# Reading an antibody interface with a bacterial regulatory protein

Our target is a regulatory protein from Gammaproteobacteria, possibly a single domain of it: MENLKHIIDSLGAAKVADLCGLSVRAVYKWRTSNSLPRTEYTGETRYSEILSQALEGSVSAEEIRHFSKPIKSGSAIIA

Our starting binder is an antibody Fv: VH: QVQLQESGPGLVKPSETLSLTCAVSGHSIDEDYLWGWIRQPPGRGLEWIGSIYITGNTDTNPSLKSRATISVDTSKNQFSLKLNSVTAADTAVYYCAREDLEREAVDYWGQGTLVTVSS VL: DIQLTQSPSFLSASVGDRVTIICRASQGTDDPVAWYQQKPGKAPKLLIYANDILESGVPSRFSGSGSGTEFTLTISSLQPEDFATYYCQQDTDDRLTFGQGTKVEIK

The predicted pose of the binder on its target:
Amino acid sequence: MENLKHIIDSLGAAKVADLCGLSVRAVYKWRTSNSLPRTEYTGETRYSEILSQALEGSVSAEEIRHFSKPIKSGSAIIA
Amino acid sequence: QVQLQESGPGLVKPSETLSLTCAVSGHSIDEDYLWGWIRQPPGRGLEWIGSIYITGNTDTNPSLKSRATISVDTSKNQFSLKLNSVTAADTAVYYCAREDLEREAVDYWGQGTLVTVSS
Amino acid sequence: DIQLTQSPSFLSASVGDRVTIICRASQGTDDPVAWYQQKPGKAPKLLIYANDILESGVPSRFSGSGSGTEFTLTISSLQPEDFATYYCQQDTDDRLTFGQGTKVEIK
């Protein structure tokens, strides 16, 4: 099943960090949460496009954003 | 239960290298955590030195990046700190730490080891 | 560079008092704050993570709140074992940052 954790493991966290201009710490947080940051969904960042290009288009940026969306809990703020 | 234990010399001469090891028990070093070093000069606050992931990738406090090296040995379930070219300003209690990536907090600390930099 | 500033740096209080410590970040981010208690000669101990979630085994008199640039730790009724130094901490995308600490002493 495609998800953000598997994409990061496939590309390598260090490569993802370099491509996105981030620390590896940020990428490890994405991997653990299986989600991209809020800024991706406000349009402030284009990480999903960078990831899709690194995968040579095998997963589209829209698909990556879709399955990487942070999950809101109906009972708690834990996500 | 998880325990972290620092070891290394308590006295280091100026200009030499401070070297510490953290032994982890009750939990294997794994992908759900970062493993970090945090120091506290006597009577002062906490300063993060850096963290390492199981793959060997590190993040280091920019103020220390030129001097600090953190390494991990998963076969021994240990991680280590080397701090080069020390001065009296590096005198501190050094803590090793487990950083929970999900909770974004340090959930286990070592007991701390005082390292004094003195002639 | 995000800096965390705690207020007050020092407070003197009596058993039974309500104590509030403020942690202010120099920039607003989505990153949560954790709080630690440190007694002399001991390592810090995690009290609260994700702004307001109590760590297991922490008494319910401790609570956290806040978002953006201002976060609080509250002790609703101070007990003798609560005299300690308290630190806030943020886990940002590239580092851990700690506040300078708040020492709570017996009046």
């Amino acid at each position: 099943m495609e998800n953000l954790k598997h994409i990061i493991d496939s590309l390598g966290a260090a490569k993802v960090a370099d491509l996105c201009g981030l620390s590896v710490r940020a990428v490890y947080k994405w991997r653990t949460s299986n989600s991209l940051p809020r800024t991706e969904y406000t349009g402030e960042t284009r990480y999903s496009e960078i990831l899709s290009q690194a995968l040579e288009g095998s997963v589209s940026a829209e698909e990556i954003r879709h399955f990487s969306k942070p999950i809101k809990s109906g009972s708690a703020i834990i996500a | 239960q998880v325990q972290l234990q620092e070891s290394g010399p308590g006295l280091v001469k100026p200009s030499e290298t401070l070297s510490l090891t953290c032994a982890v028990s009750g939990h294997s070093i794994d992908e759900d955590y970062l493993w970090g070093w945090i120091r506290q000069p006597p009577g002062r606050g906490l300063e993060w030195i850096g963290s390492i992931y199981i793959t060997g990738n590190t993040d280091t406090n920019p103020s220390l990046k030129s001097r600090a090296t953190i390494s991990v040995d998963t076969s021994k379930n240990q991680f280590s700190l080397k701090l080069n070219s020390v001065t009296a300003a590096d005198t501190a209690v050094y803590y090793c730490a487990r950083e929970d990536l999900e909770r974004e907090a340090v959930d286990y600390w070592g007991q701390g080891t005082l390292v004094t930099v003195s002639s | 560079d995000i800096q965390l500033t705690q207020s007050p740096s020092f407070l003197s209080a009596s058993v039974g008092d309500r104590v509030t410590i403020i942690c202010r970040a120099s920039q607003g981010t989505d990153d949560p704050v954790a709080w630690y208690q440190q007694k002399p000669g001991k390592a810090p101990k995690l009290l609260i993570y994700a702004n307001d979630i109590l760590e297991s085994g922490v008494p319910s008199r401790f609570s956290g709140s806040g978002s953006g640039t201002e976060f609080t730790l509250t002790i609703s009724s101070l007990q003798p074992e609560d005299f300690a130094t308290y630190y806030c901490q943020q886990d940002t995308d590239d580092r851990l940052t700690f506040g300078q600490g708040t020492k709570v002493e017996i009046k």

The site centres on the target's helical residues V24, R25, A26, Y28, K29 and T32, with the loop residue S23 beside them. Antibody residues carry H: or L: for the heavy or light chain, numbered sequentially along each; target residues have no prefix.

At the start, H:E99 and L:D91 form salt bridges with R25, while H:E104 and L:D91 pair with K29. CDR-H2 gathers around Y28. Every structure and binding outcome here is computed, and none has been tested experimentally. We compare each design with the baseline, the best one so far.

## H:E31N

H:E31N is predicted to be unfavorable for binding. The CDR-H1 glutamate forms a salt bridge with R31, whereas neutral asparagine only grazes R31 and Y28. H:L34 also stops packing against R25. Either loss could contribute, and we keep the baseline.

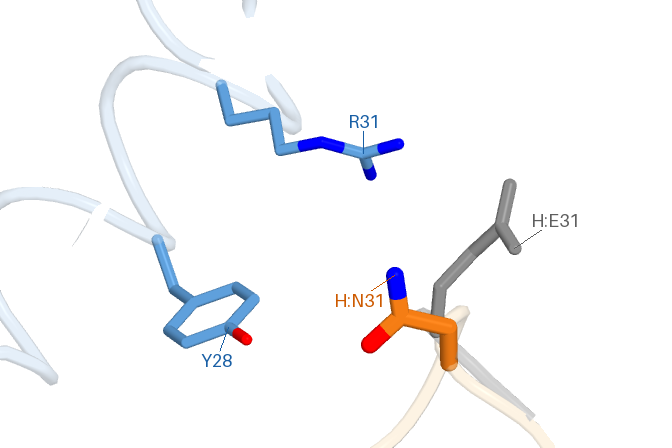
H:E31N near target Y28 and R31, with the old side chain gray, the new one orange and target residues blue. These views use one predicted model apiece and draw its polar contacts as dashes; the text follows the consensus of the predictions, so the two can differ.

## L:D31Y

With L:D31Y, we predict about the same binding as the baseline. This CDR-L1 aspartate scarcely reaches K29, and tyrosine makes no steady contact, so little seems to be at stake. We leave the change out.

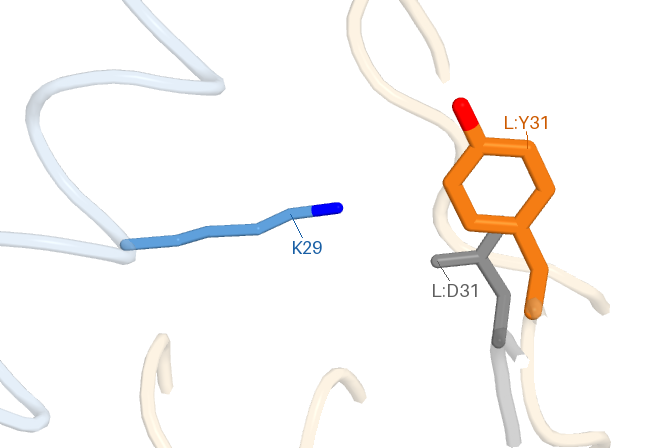
L:D31Y beside target K29.

## L:D93Y

If we make L:D93Y, the baseline remains the better predicted binder. In CDR-L3, both residues hydrogen-bond through their backbone to S23 and A26, and both pack against A26. The contacts don't explain the decline. Aspartate stays.

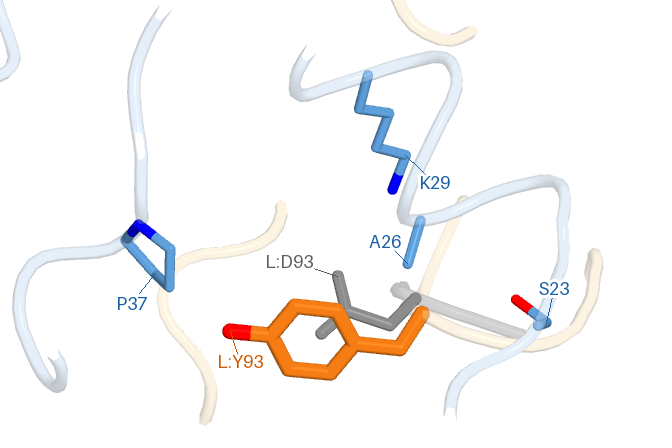
L:D93Y with target S23, A26, K29 and P37.

## H:D59V

For H:D59V, predicted binding increases. The CDR-H2 aspartate packs against R25 and hydrogen-bonds to its backbone; valine just brushes S23, V24 and R25. The hydrogen bond from H:S51 to R25 goes too. These losses offer no explanation for a gain, but this becomes our baseline.

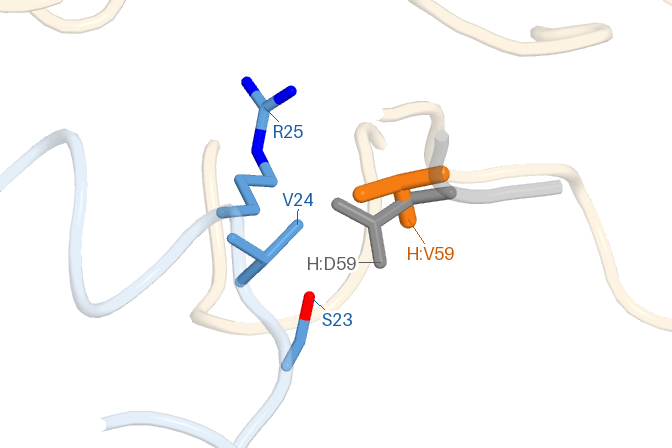
H:D59V with target S23, V24 and R25.

## H:I54Y + H:V59D

With H:I54Y + H:V59D, the antibody is expected to bind more tightly. Aspartate recovers its R25 contacts, as does H:S51. H:D32 gains a salt bridge with R31 and a hydrogen bond to T32, while L:T92 loses a backbone bond to R25 and L:D93 a salt bridge with K29.

Notice that this design differs from the start only by H:I54Y. Neither isoleucine nor tyrosine steadily touches the target there, so the benefit is presumably indirect, perhaps through the shape of CDR-H2. We carry both changes forward.

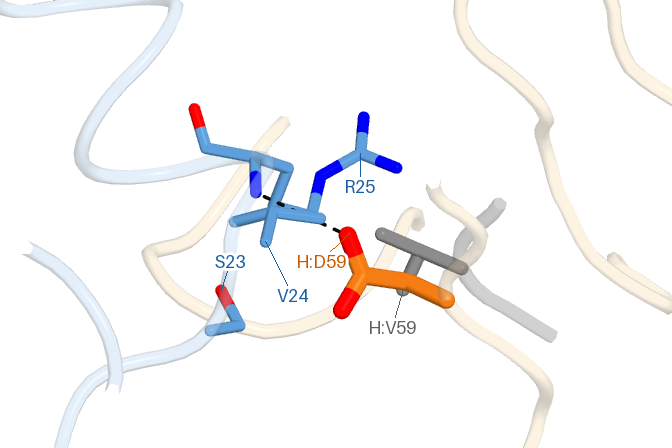
H:V59D with target S23, V24 and R25.

## L:D31Y

On this baseline, L:D31Y is predicted to be favorable. The aspartate now has a salt bridge with K29, and tyrosine gives it up without a steady replacement, so contacts don't account for the gain. The same change was neutral earlier, which suggests that context matters. We keep it.

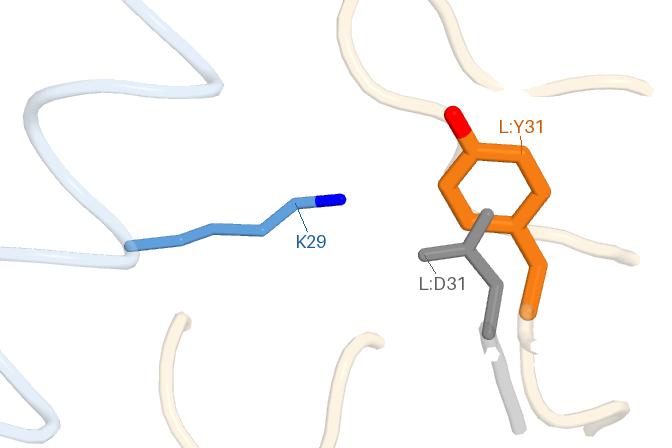
L:D31Y beside target K29.

## H:N57Y + L:R95K

H:N57Y + L:R95K brings a large predicted regression. Tyrosine preserves the CDR-H2 packing against V24 and Y28 but loses asparagine's hydrogen bond to Y28. In CDR-L3, lysine skims R25 just as arginine does.

Elsewhere, H:E31 replaces H:D32 as the partner of R31, and the hydrogen bonds from H:D32 to T32 and L:D93 to A26 disappear. The larger ring may shift the fit, though we can't separate the changes. Neither is kept.

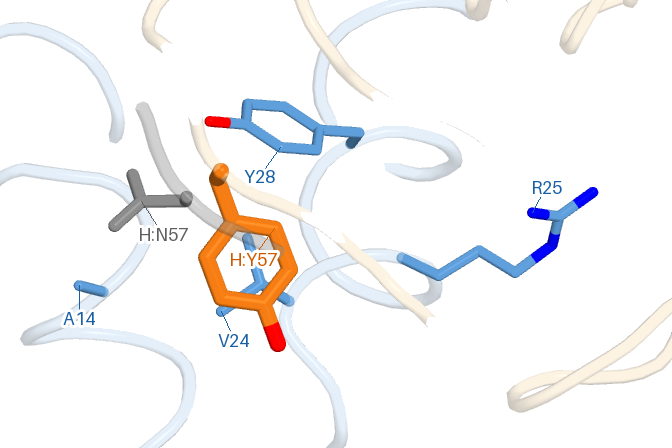
H:N57Y with target A14, V24, R25 and Y28.

## H:E31K + H:D32G + H:A105V + L:D91S

If we make H:E31K + H:D32G + H:A105V + L:D91S, the baseline is predicted to be outperformed. H:E31 has no steady contact by now, and lysine merely grazes Y28. Glycine trades the H:D32 contacts with R31 and T32 for a backbone hydrogen bond to Y28. Position H:105 makes no steady contact either way. L:S91 gives up salt bridges with R25 and K29, and packing on K29, but retains the backbone bond to K29.

CDR-H2 also resettles. H:Y53 gains packing against A14 and V24 and a hydrogen bond to Y28, while H:T55 and H:N57 lose their bonds to Y28, and H:D59 its bond to the R25 backbone. A better fit may outweigh the lost charge pairs, but no single change can take the credit. All four go forward.

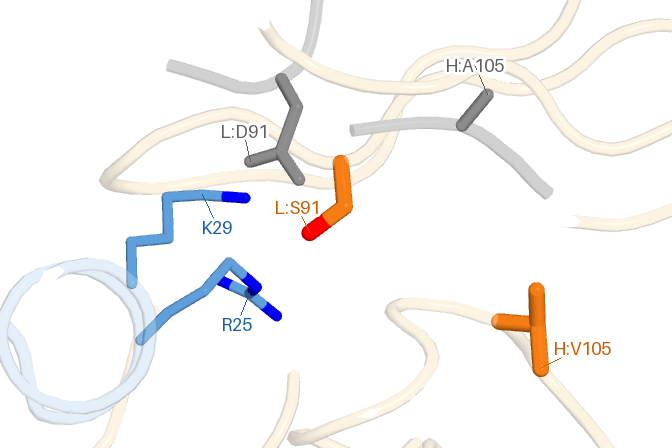
L:D91S and H:A105V with target R25 and K29.

## H:Y53F + H:T55W + H:N57D + L:R95E

For H:Y53F + H:T55W + H:N57D + L:R95E, predicted binding decreases sharply. Phenylalanine lacks the hydroxyl and loses the Y28 hydrogen bond, along with packing against A14. Tryptophan also loses threonine's A14 contact. H:D57 still touches V24 but no longer hydrogen-bonds to D18, plausibly because the two acids repel. Position L:95 stays marginal.

L:S91 gains a bond to K29, but H:G32, H:L34 and L:Y31 all lose contacts. The disruption is widespread, and we keep the baseline.

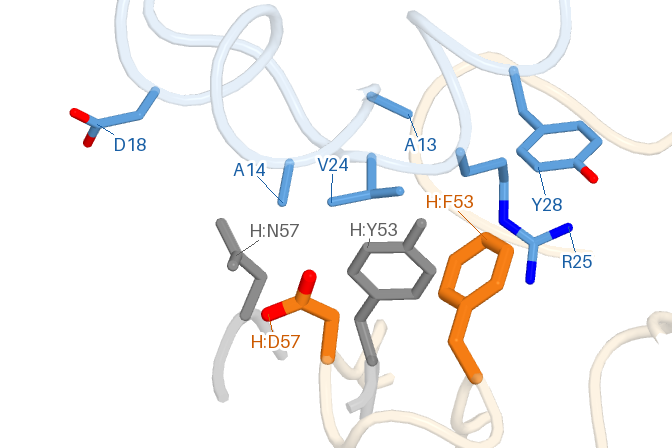
H:Y53F and H:N57D with target A13, A14, D18, V24, R25 and Y28.

## H:L34P + H:Y53H + H:L101M + L:L96N

With H:L34P + H:Y53H + H:L101M + L:L96N, the antibody is expected to bind much more loosely. Proline loses leucine's packing against R25 and may distort CDR-H1. Histidine holds on to V24 and Y28 but not A14, and H:N57 releases D18. Position L:96 hardly meets R25 in either form.

Methionine in CDR-H3 adds contacts with K29 and T32, and L:S91 gains a bond to K29, yet these apparently don't compensate. We discard the set.

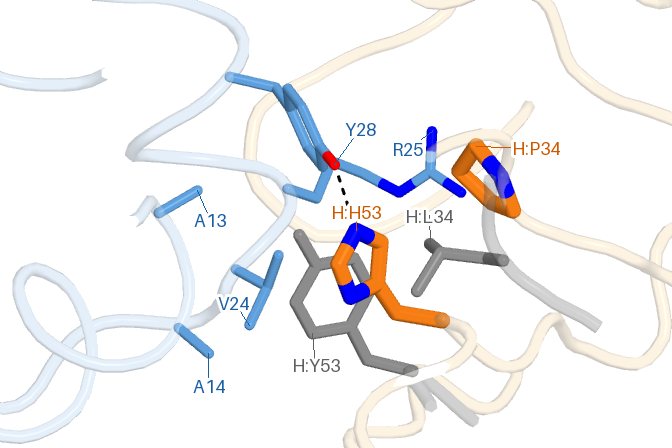
H:Y53H and H:L34P with target A13, A14, V24, R25 and Y28.

## H:D59Y + L:T92F

H:D59Y + L:T92F is predicted to be strongly unfavorable. The variant has no reliable bound arrangement, so its contacts are unknown. In the baseline, H:D59 forms a salt bridge with R25, while L:T92 only skirts R25 and K29. Valine did well at H:59 earlier, so crowding by tyrosine seems a likelier concern than lost charge alone. The baseline stands.

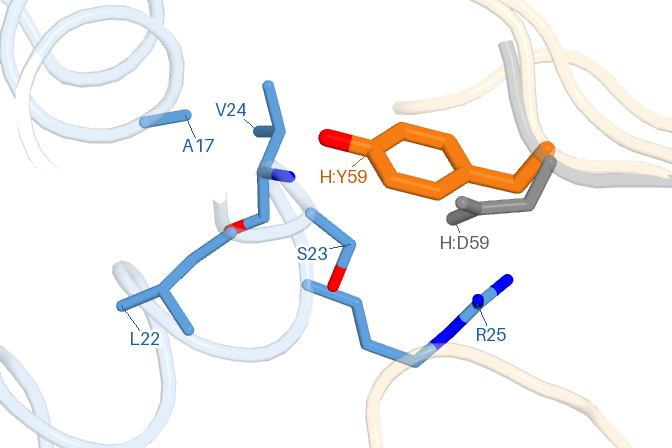
H:D59Y, laid onto the earlier design's pose, with target A17, L22, S23, V24 and R25.

## L:T92W

With L:T92W, we predict essentially no change from the baseline. Tryptophan, like threonine, makes only glancing contact with R25 and K29. This CDR-L3 position accepts a large ring, which points suspicion toward H:D59Y in the previous design. We retain threonine.

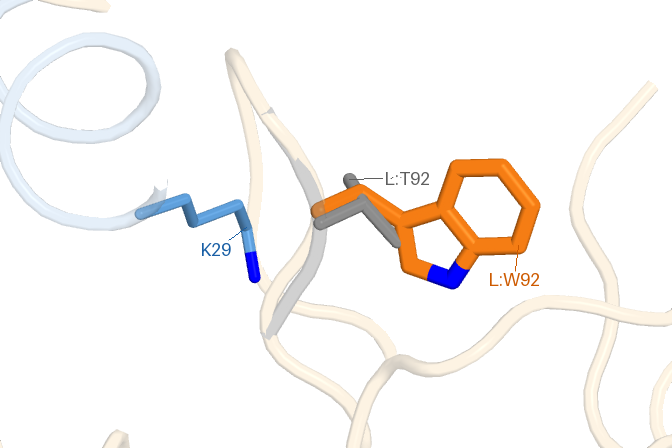
L:T92W beside target K29.

## H:G32T

If we make H:G32T, the baseline remains the stronger predicted binder. Threonine loses glycine's backbone hydrogen bond to Y28. H:K31 picks up such a bond, but H:Y53 loses both its packing and its hydrogen bond with Y28. A branched side chain may prevent the close approach that glycine allows. Glycine stays.

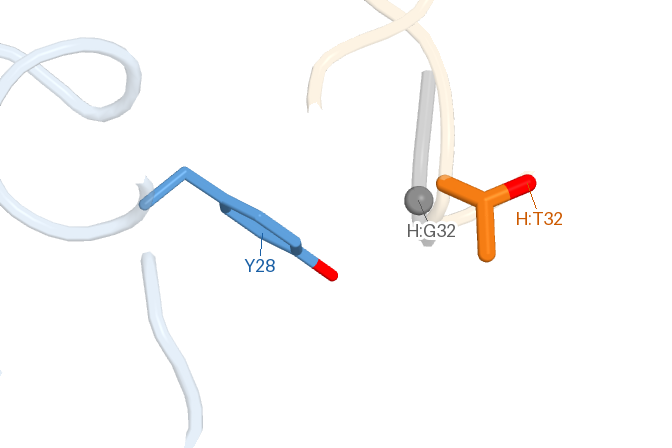
H:G32T beside target Y28.

## H:T55N + L:D93Y

For H:T55N + L:D93Y, predicted binding decreases greatly. Asparagine, lacking threonine's methyl group, only brushes A14, and neighbouring H:N57 loses its bond to D18. L:Y93 keeps the backbone bond to S23, adds one to A26, and packs against A79 instead of A26. L:D93Y was unfavorable alone earlier, so both changes may contribute. We keep neither.

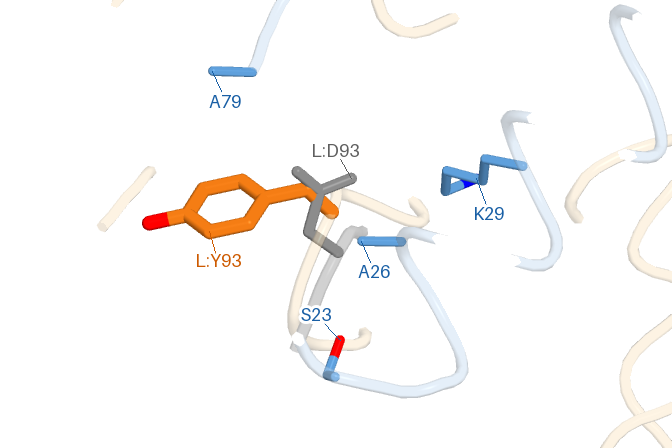
L:D93Y with target S23, A26, K29 and A79.

## H:D30E + L:Y31D

With H:D30E + L:Y31D, the antibody is expected to bind about as before. Neither acid at H:30 steadily contacts the target. L:Y31, which packs against K29 in this baseline, gives way to a salt bridge with the same lysine. The two interactions may be worth about the same here. The baseline stays.

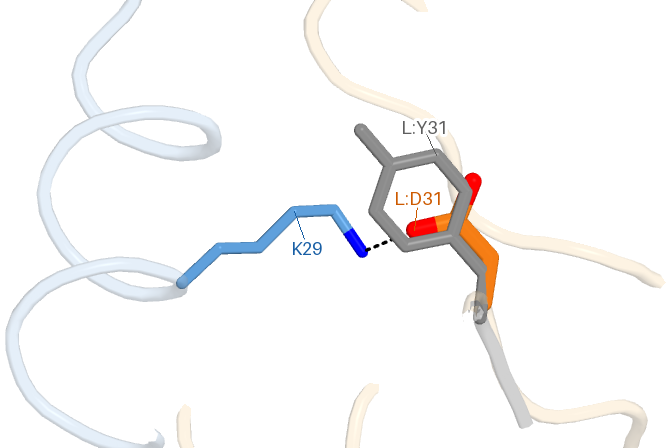
L:Y31D beside target K29.

## H:L34W + H:L101F + L:R95K + L:L96I

H:L34W + H:L101F + L:R95K + L:L96I is predicted to be highly unfavorable. Tryptophan packs against Y28 instead of R25, phenylalanine adds K29 to leucine's contacts, and both light-chain positions remain marginal.

H:N57 gains contacts with Y28 and H:D59 with R25, but H:G32 loses its Y28 bond and H:Y53 leaves A14 and V24. The added bulk may be pushing the target out of its seat. We drop these changes.

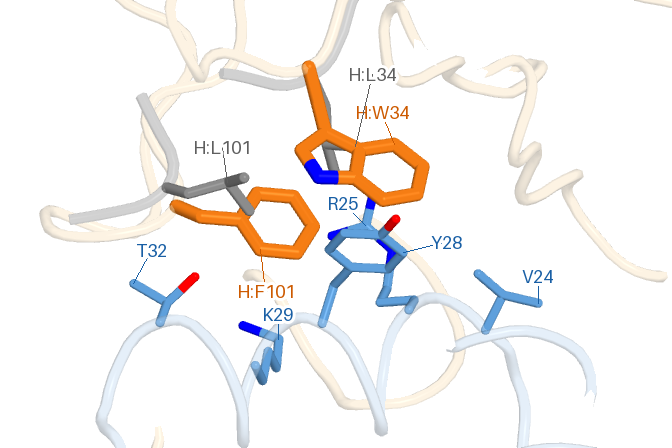
H:L101F and H:L34W, with the old binder laid onto the new pose, near target V24, R25, Y28, K29 and T32.

## L:T92D

With L:T92D, predicted binding is level with the baseline. An acid near R25 and K29 could in principle form a salt bridge, but this one scarcely reaches either. We retain threonine.

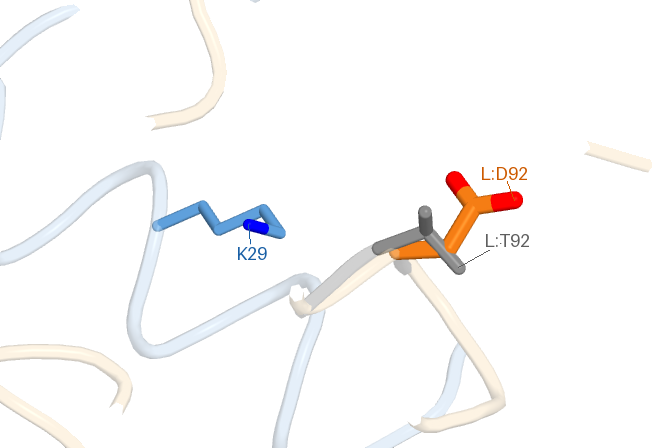
L:T92D beside target K29.

## What this target wants

The best design carries H:E31K + H:D32G + H:I54Y + H:A105V + L:D31Y + L:D91S. It has a confidently modelled interface and is predicted to bind far better than the start.

Here is its sequence: VH: QVQLQESGPGLVKPSETLSLTCAVSGHSIDKGYLWGWIRQPPGRGLEWIGSIYYTGNTDTNPSLKSRATISVDTSKNQFSLKLNSVTAADTAVYYCAREDLEREVVDYWGQGTLVTVSS VL: DIQLTQSPSFLSASVGDRVTIICRASQGTDYPVAWYQQKPGKAPKLLIYANDILESGVPSRFSGSGSGTEFTLTISSLQPEDFATYYCQQSTDDRLTFGQGTKVEIK

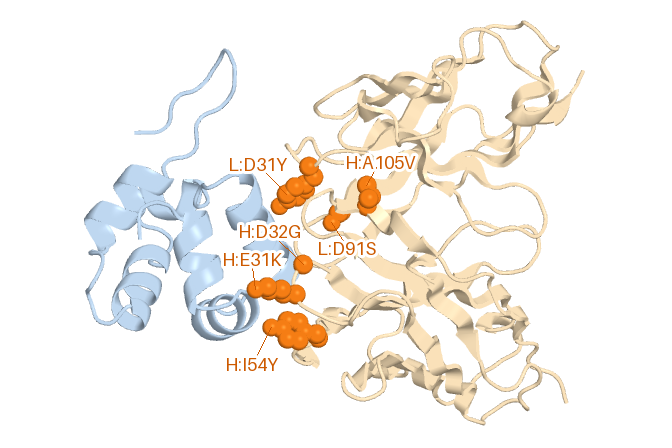
The final complex, with the target pale blue, the binder pale orange and side chains that differ from the start as orange spheres.

The predictions favor a design with acids facing the target's basic residues: H:D59 and H:E99 at R25, H:E104 at K29, and L:D30 at K72. Leucines at H:34 and H:101 pack against R25. More salt bridges aren't automatically better, since the design improved while shedding several.

Around Y28, they favor glycine at H:32 and tyrosine at H:53, flanked by compact H:T55 at A14 and neutral H:N57 at D18. Tyrosine at H:54 appears to help indirectly. CDR-L3 contributes backbone bonds through L:S91 and L:D93, with aspartate preferred over tyrosine at L:93. L:31 and L:92 are more forgiving.

They disfavor threonine at H:32 and, with the caution that these came in combinations, proline at H:34 and large rings at H:34, H:55, H:57, H:59 and H:101. This target appears to want a close fit around R25 and Y28, with little added bulk.